# A nanobody against a Muribaculaceae DUF3846 protein

An aspartate stood out at the binding site of this DUF3846 domain-containing protein from Muribaculaceae, placing a negative charge beside a largely hydrophobic helix face. None of the nanobodies described here was made or assayed; their structures and binding effects were all computed.

Target sequence: MKLLPDKAYLIKENGEICQIKPGNGTDFVLEEVQWYVAGFIEVVRLNNQQIMIVDEEGKFNKGHNVFATAIADLNNAIRGNDYIAGDAVICPSAMFR

Starting nanobody: EVQLVESGGGLVQPGGSLTLSCAASGFIYLAYAFAWYRQAPGKKRELVAYIRRRGSTNYMKSVKGRFTISRDNAKNSVYLQMNSLRAEDTAVYYCAAGDFRDFALYWGQGTLVTVSS

The predicted pose of the binder on its target:
Amino acid sequence: MKLLPDKAYLIKENGEICQIKPGNGTDFVLEEVQWYVAGFIEVVRLNNQQIMIVDEEGKFNKGHNVFATAIADLNNAIRGNDYIAGDAVICPSAMFR
Amino acid sequence: EVQLVESGGGLVQPGGSLTLSCAASGFIYLAYAFAWYRQAPGKKRELVAYIRRRGSTNYMKSVKGRFTISRDNAKNSVYLQMNSLRAEDTAVYYCAAGDFRDFALYWGQGTLVTVSS
């Protein structure tokens, strides 16, 4: 599956990827993204145009997300042996303010 | 077109060893990460191990110390050395790889590992 930079995606812990859209058509509200990641959120800045939204406590109770970790690492948004745990959302910065 | 082909699965006794191989073809550049997943009948697919381009590795808790993931960039291949195999390691093992410059993900067709007396 090819990911487009102007679209939003749910990157699941098991390797599945789904395109998603904000419920209001323009931007995600907090409760939407909390539902996707199943927790309170942390925002990881990937680049000037894109962010990744993750469970701030995912490392305590969720498994490694290989593809989310690889995306974050490629963008130098995490360092060393750091990783993303649980389901993650990637989207344009404009879709979550 | 990128293709991933797993090999090395088979029947092995508890305590035995197997080496799984995954040959990647059709990549223009090295994959950013390789991973092994497994799926036992009736269970969700689960991550077993992964290795990133810079060489860092991670393992699920139940295989750490028994399994080793490695990559050979010259052959564009990834390996899973499985030692001290247990019945609960029985599953179809899948190789996965990502080229995130195109945001493309690739999966192999799987290789069956059966650990049984």

Numbering runs sequentially along each chain, without an antibody scheme. In the starting model, the aspartate, target D73, met the binder's CDR1 and CDR2 loops, while CDR3 spanned the helix and the target's N-terminus. Each mutant was built on and compared with the working design, the best one up to that point.

## CDR3 and the target's N-terminus

F103->P replaced a CDR3 phenylalanine that rested against target L3 and shared a backbone hydrogen bond with it. Under this substitution, predicted affinity went down. No reliable pose emerged, but proline lacks an amide hydrogen and restricts the backbone, so it may have disrupted the pairing.

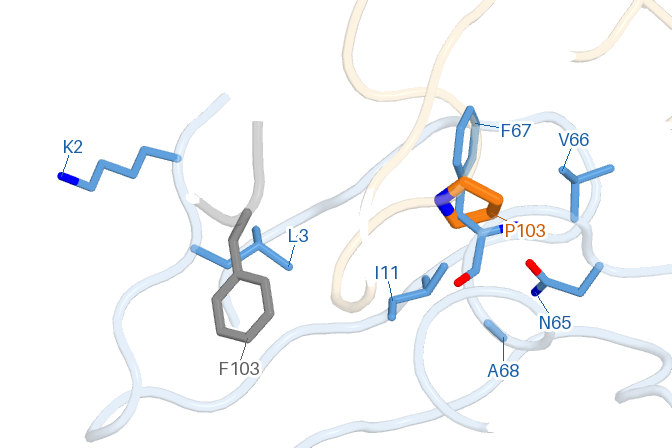
F103->P laid onto the earlier pose near target K2, L3 and F67, with the old side chain gray, the new one orange and target residues blue. These views use one predicted model apiece and draw its polar contacts as dashes; the text goes by what most predictions agree on, which may be fewer bonds.

F100->W + D102->S changed a CDR3 ring lying on target F67, A70, I71 and L74, and an aspartate that grazed target K2 and L3. Binding was predicted to weaken. The complex could not be modelled with confidence, leaving it unclear whether added bulk or lost charge was responsible.

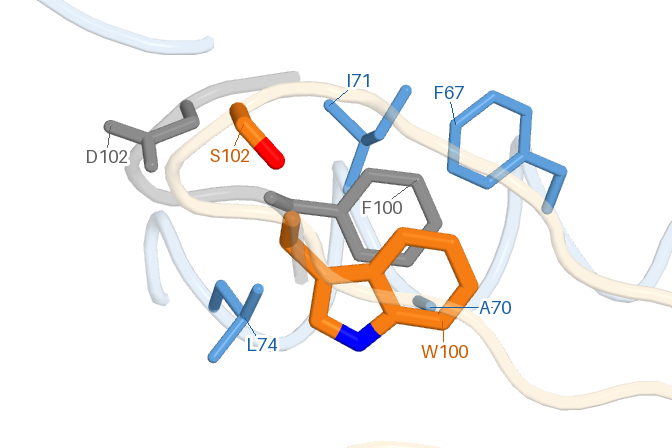
F100->W + D102->S, with target F67, A70, I71 and L74.

## The edges of the site

S56->I + D102->E altered peripheral residues: S56 in CDR2 brushed target N81, and D102 brushed target K2 and L3. This mutant was predicted to bind far more tightly and became the working design. Yet I56 only skimmed target G80 and N81, and E102 hardly reached target K2. Elsewhere, binder R53 took over from R54 in the salt bridge to target D73 and also hydrogen-bonded to its backbone. That rearrangement may have helped, but neither substitution could be credited alone.

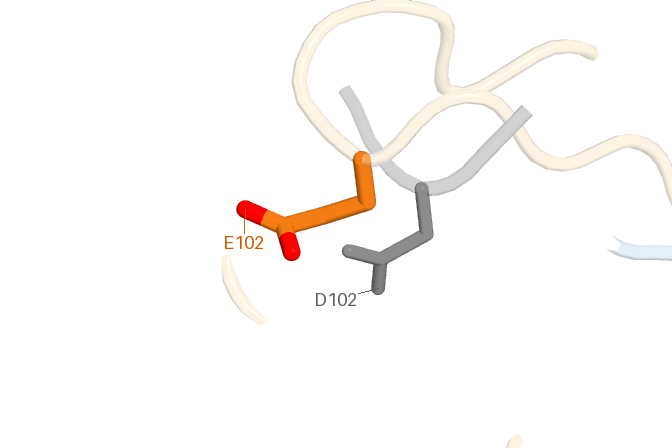
D102->E, with no target residue near enough to draw.

Y32->I replaced a CDR1 tyrosine that by then lay against target A70 and L74. The expected effect on affinity was beneficial, and the substitution was kept. I32 retained the contact with target A70. Binder E102 gained a salt bridge to target K2 and binder A104 settled against that lysine, while binder F100 left target F67, A70 and I71. The smaller side chain perhaps let CDR3 reseat, since its own contacts did not explain the gain.

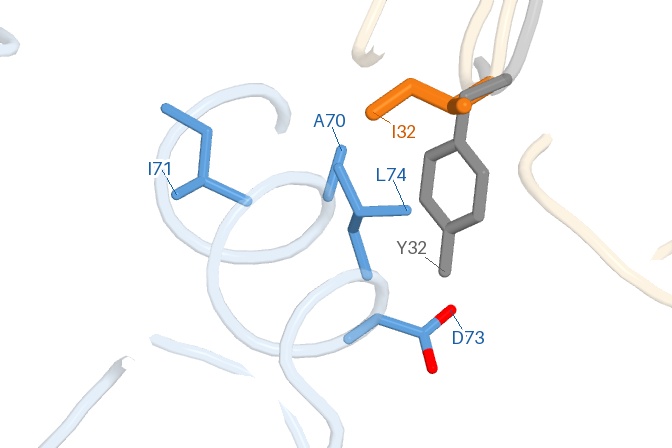
Y32->I beside target A70, I71, D73 and L74.

## The hydrophobic surface around target F67

L105->A shortened a CDR3 leucine that touched target I17 and F67 while its backbone hydrogen-bonded to that of target M1. Introduced into the working design, it greatly loosened predicted binding. There was no trustworthy pose to inspect, though alanine probably covered too little of this nonpolar patch.

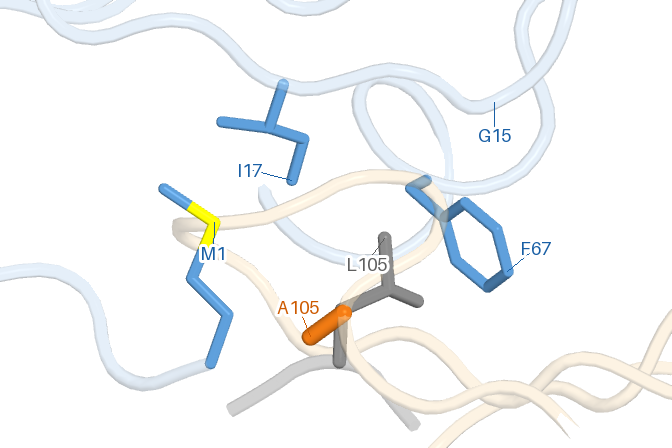
L105->A laid onto the earlier pose, with target M1, G15, I17 and F67.

F103->W + L105->I changed the same leucine along with the phenylalanine, which contacted target L3 and I71. Checked in silico, the pair looked like an upgrade and was carried forward. The backbone bonds to target M1 and L3 survived. W103 lay against target L3, Q50 and I90, I105 still covered target I17 and F67, and binder F100 returned to target F67, A70 and I71. The larger indole and the branched isoleucine plausibly fitted better together, although their contributions were not separated.

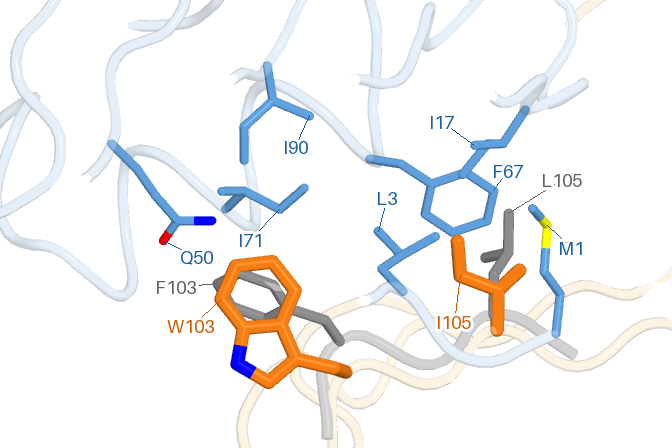
F103->W + L105->I among target M1, L3, I17, Q50, F67, I71 and I90.

G98->I added a side chain where a CDR3 glycine had scarcely met target F67. With this substitution, computed affinity went up, and I98 joined the working design. It nestled against target V66, F67 and A70, taking over surface from binder A96 and F100. Binder F100 now touched target L74, and binder W103 reached target L46. Isoleucine likely filled a hydrophobic gap over the helix.

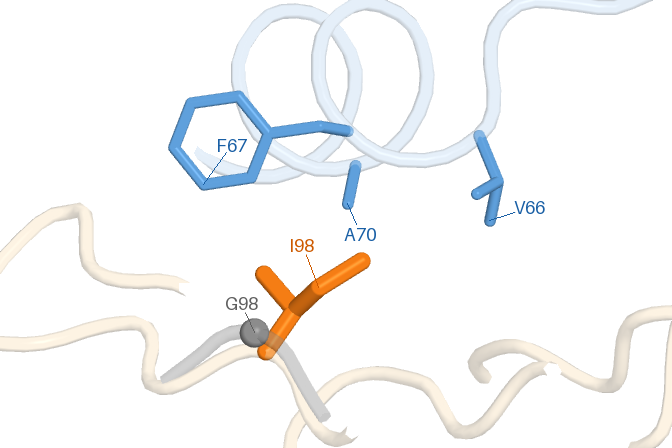
G98->I against target V66, F67 and A70.

## CDR2 and CDR3 along the helix

R52->Y + W103->P involved separate loops. R52 in CDR2 had touched target T69, formed a salt bridge with target D73 and hydrogen-bonded to the backbone of target G80 and D82. W103 had paired with the backbone of target L3 and contacted target L3, L46, Q50, I71, L74 and N75. The prediction was for much weaker binding. Y52 touched only target A70, and P103 only target L74. Losing either the polar network or the tryptophan's broad coverage could have been costly.

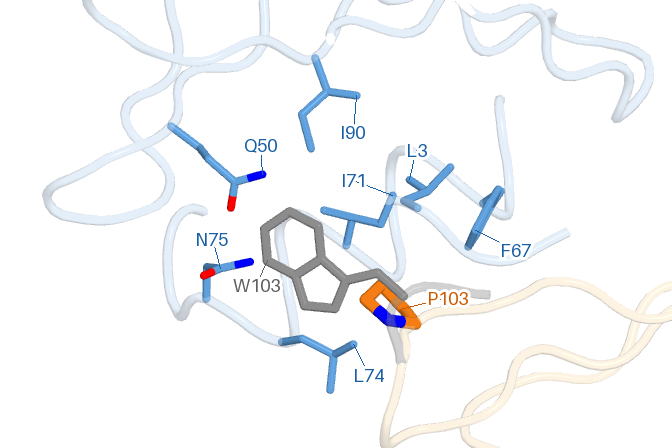
W103->P, with target L3, Q50, I71, L74 and N75.

I98->G + F100->I removed the side chain covering target V66, F67 and A70 and replaced the ring on target L74. The mutant was expected to bind less tightly than the working design. I100 still met target L74, but G98 made only glancing contact with target F67. Reopening the gap probably contributed, given the earlier comparison of glycine and isoleucine alone.

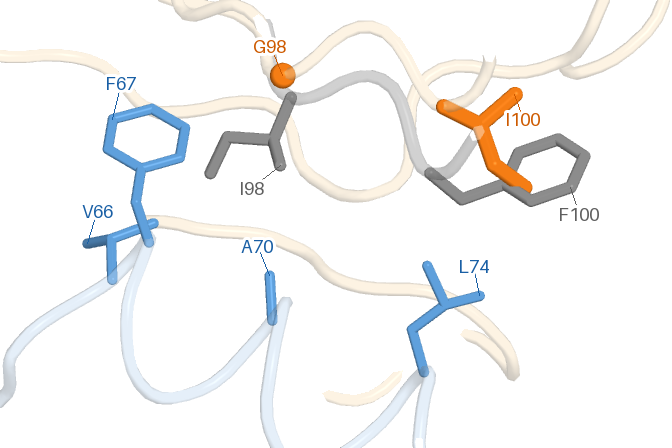
I98->G + F100->I near target V66, F67, A70 and L74.

I98->F put an aromatic ring in place of the isoleucine on target V66, F67 and A70. The modelled effect on affinity was detrimental. F98 kept target V66 and F67 but missed A70, and binder W103 lost target L46 and Q50. Shape seemed to matter here as well as hydrophobicity, with glycine too small and phenylalanine too bulky or flat.

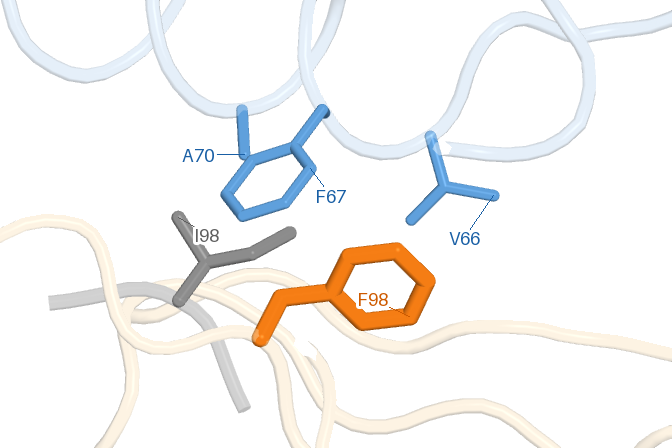
I98->F beside target V66, F67 and A70.

R52->V + I105->M exchanged the arginine bonded to target D73, G80 and D82 and the isoleucine on target I17 and F67. Built into the working design, the pair sharply loosened predicted binding. The pose shifted, leaving V52 against target D73 with no salt bridge and M105 on target V66 without the backbone bond to target M1. Valine could not supply arginine's polar bonds, but either substitution might have driven the shift.

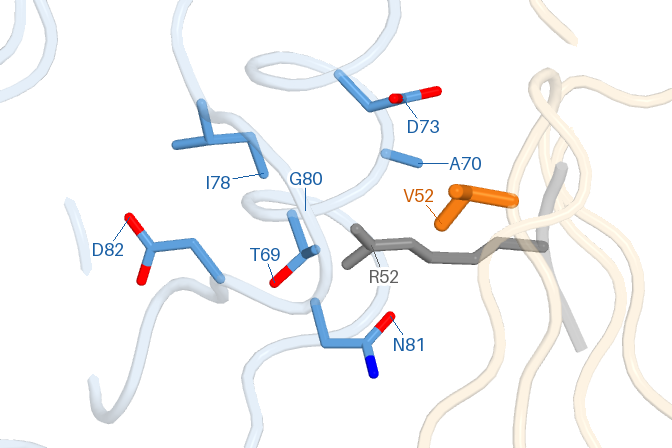
R52->V, with target T69, D73, G80 and D82.

## The flanks at target H64 and I17

Y50->V replaced a CDR2 tyrosine that leaned on target H64 and V66 and hydrogen-bonded to the histidine. In silico, it looked like a large downgrade. V50 touched the same residues without the hydrogen bond, and the binder's framework residues Y37 and R45 lost contacts with target G15 and N14, respectively. The tyrosine's hydroxyl and bulk may have helped seat this side of the nanobody.

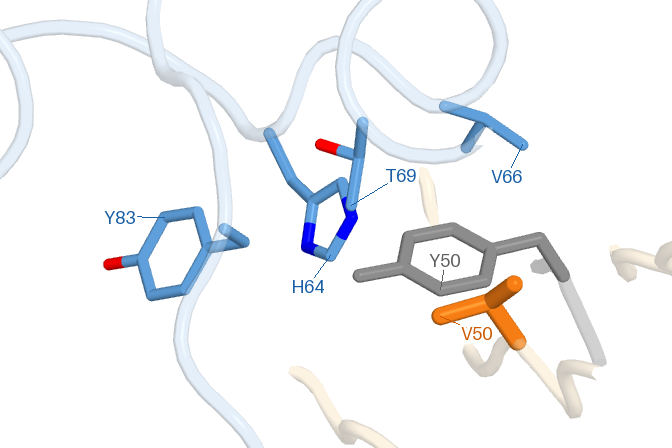
Y50->V near target H64, V66, T69 and Y83.

I105->G removed the side chain resting on target I17 and F67. Under this change, predicted affinity fell. G105 kept the backbone bond to target M1 but lost the packing, which suggested that backbone pairing could not replace a hydrophobic side chain. Alanine had cost more, but in an earlier working design, so the two were not directly comparable.

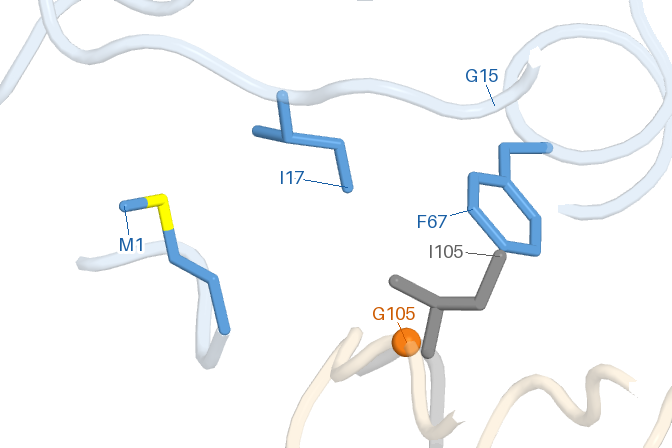
I105->G, with target M1, G15, I17 and F67.

## Target D73 and the neighboring loop

R52->H + E102->R changed the arginine salt-bridged to target D73 and the glutamate salt-bridged to target K2. Binding was computed to be greatly weakened, and no dependable pose was obtained. Histidine is shorter than arginine and mostly neutral, while R102 would face a like charge, so either could have hurt.

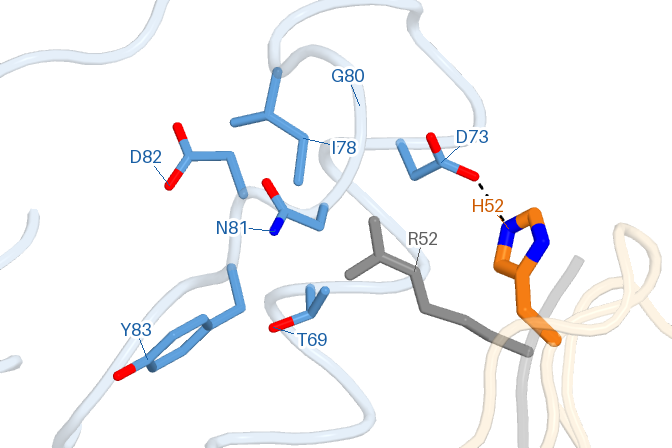
R52->H, with target T69, D73, G80 and D82.

R52->Y, this time alone, replaced the arginine linking target T69, D73, G80 and D82. The mutant was predicted to bind far less tightly. Y52 lay against target A70 and D73 and hydrogen-bonded to the aspartate, but the salt bridge and loop bonds disappeared, as did binder R53's bond to the backbone of target D73. A neutral hydroxyl was apparently a poor substitute for a charged guanidinium group.

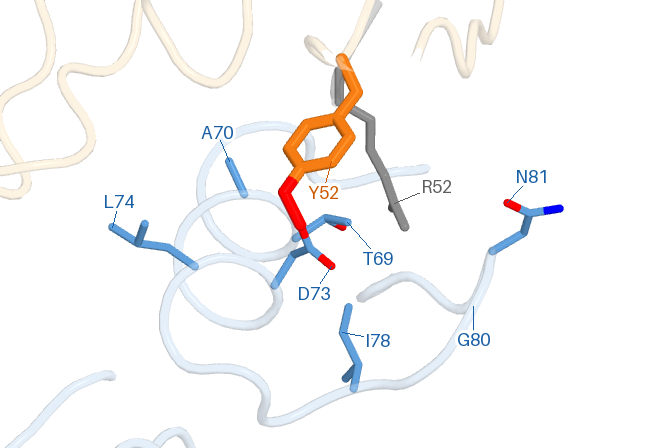
R52->Y beside target T69, A70, D73 and G80.

R52->K + E102->D preserved the charges of the arginine bonded to target D73, G80 and D82 and the glutamate paired with target K2. The expected effect on affinity was unfavorable. D102 kept its salt bridge, and K52 held target D73 and G80 but missed D82. Binder R53 also lost its bonds to target D73. Charge alone thus seemed insufficient, although the loss could not be assigned to either substitution.

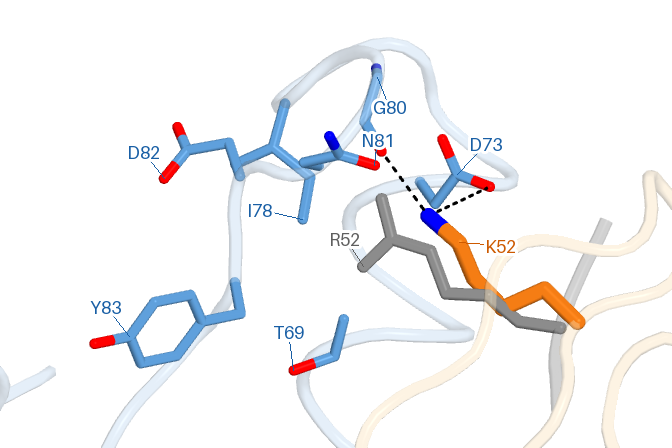
R52->K, with target T69, D73, G80 and D82.

## The whole interface

The best design overall carried Y32->I + S56->I + G98->I + D102->E + F103->W + L105->I. It was predicted to bind far better than the start, and its interface was modelled with confidence.

Final sequence: EVQLVESGGGLVQPGGSLTLSCAASGFIYLAIAFAWYRQAPGKKRELVAYIRRRGITNYMKSVKGRFTISRDNAKNSVYLQMNSLRAEDTAVYYCAAIDFREWAIYWGQGTLVTVSS

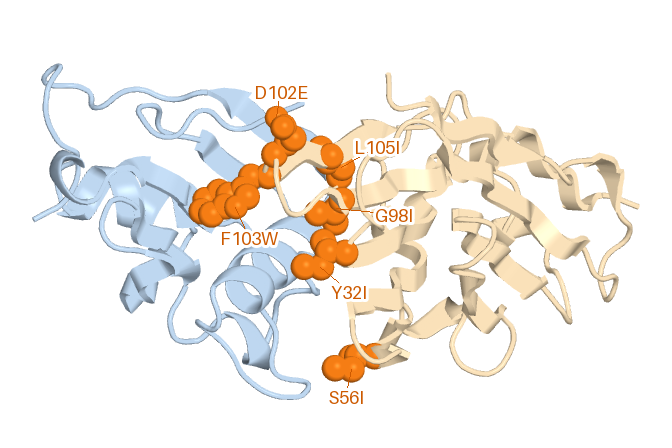
The final complex, with the target pale blue, the binder pale orange and side chains that differ from the start as orange spheres.

The predictions favored a well-fitted hydrophobic CDR3: isoleucine at binder position 98 over target V66, F67 and A70, isoleucine or leucine at 105 against target I17 and F67, and a large aromatic at 103, with backbone pairing to target M1 and L3 intact. In CDR1, they preferred isoleucine to tyrosine at 32.

Around that core, they favored arginine at binder position 52 to join target D73 to the nearby loop backbone, supported by binder R53, and tyrosine at 50 to hydrogen-bond with target H64. Glutamate at binder 102, facing target K2, and isoleucine at binder 56 were supported only in combination with other substitutions. The predictions argued against proline at 103, very small residues at 105, glycine or phenylalanine at 98, valine at 50, and every mutant that gave up R52.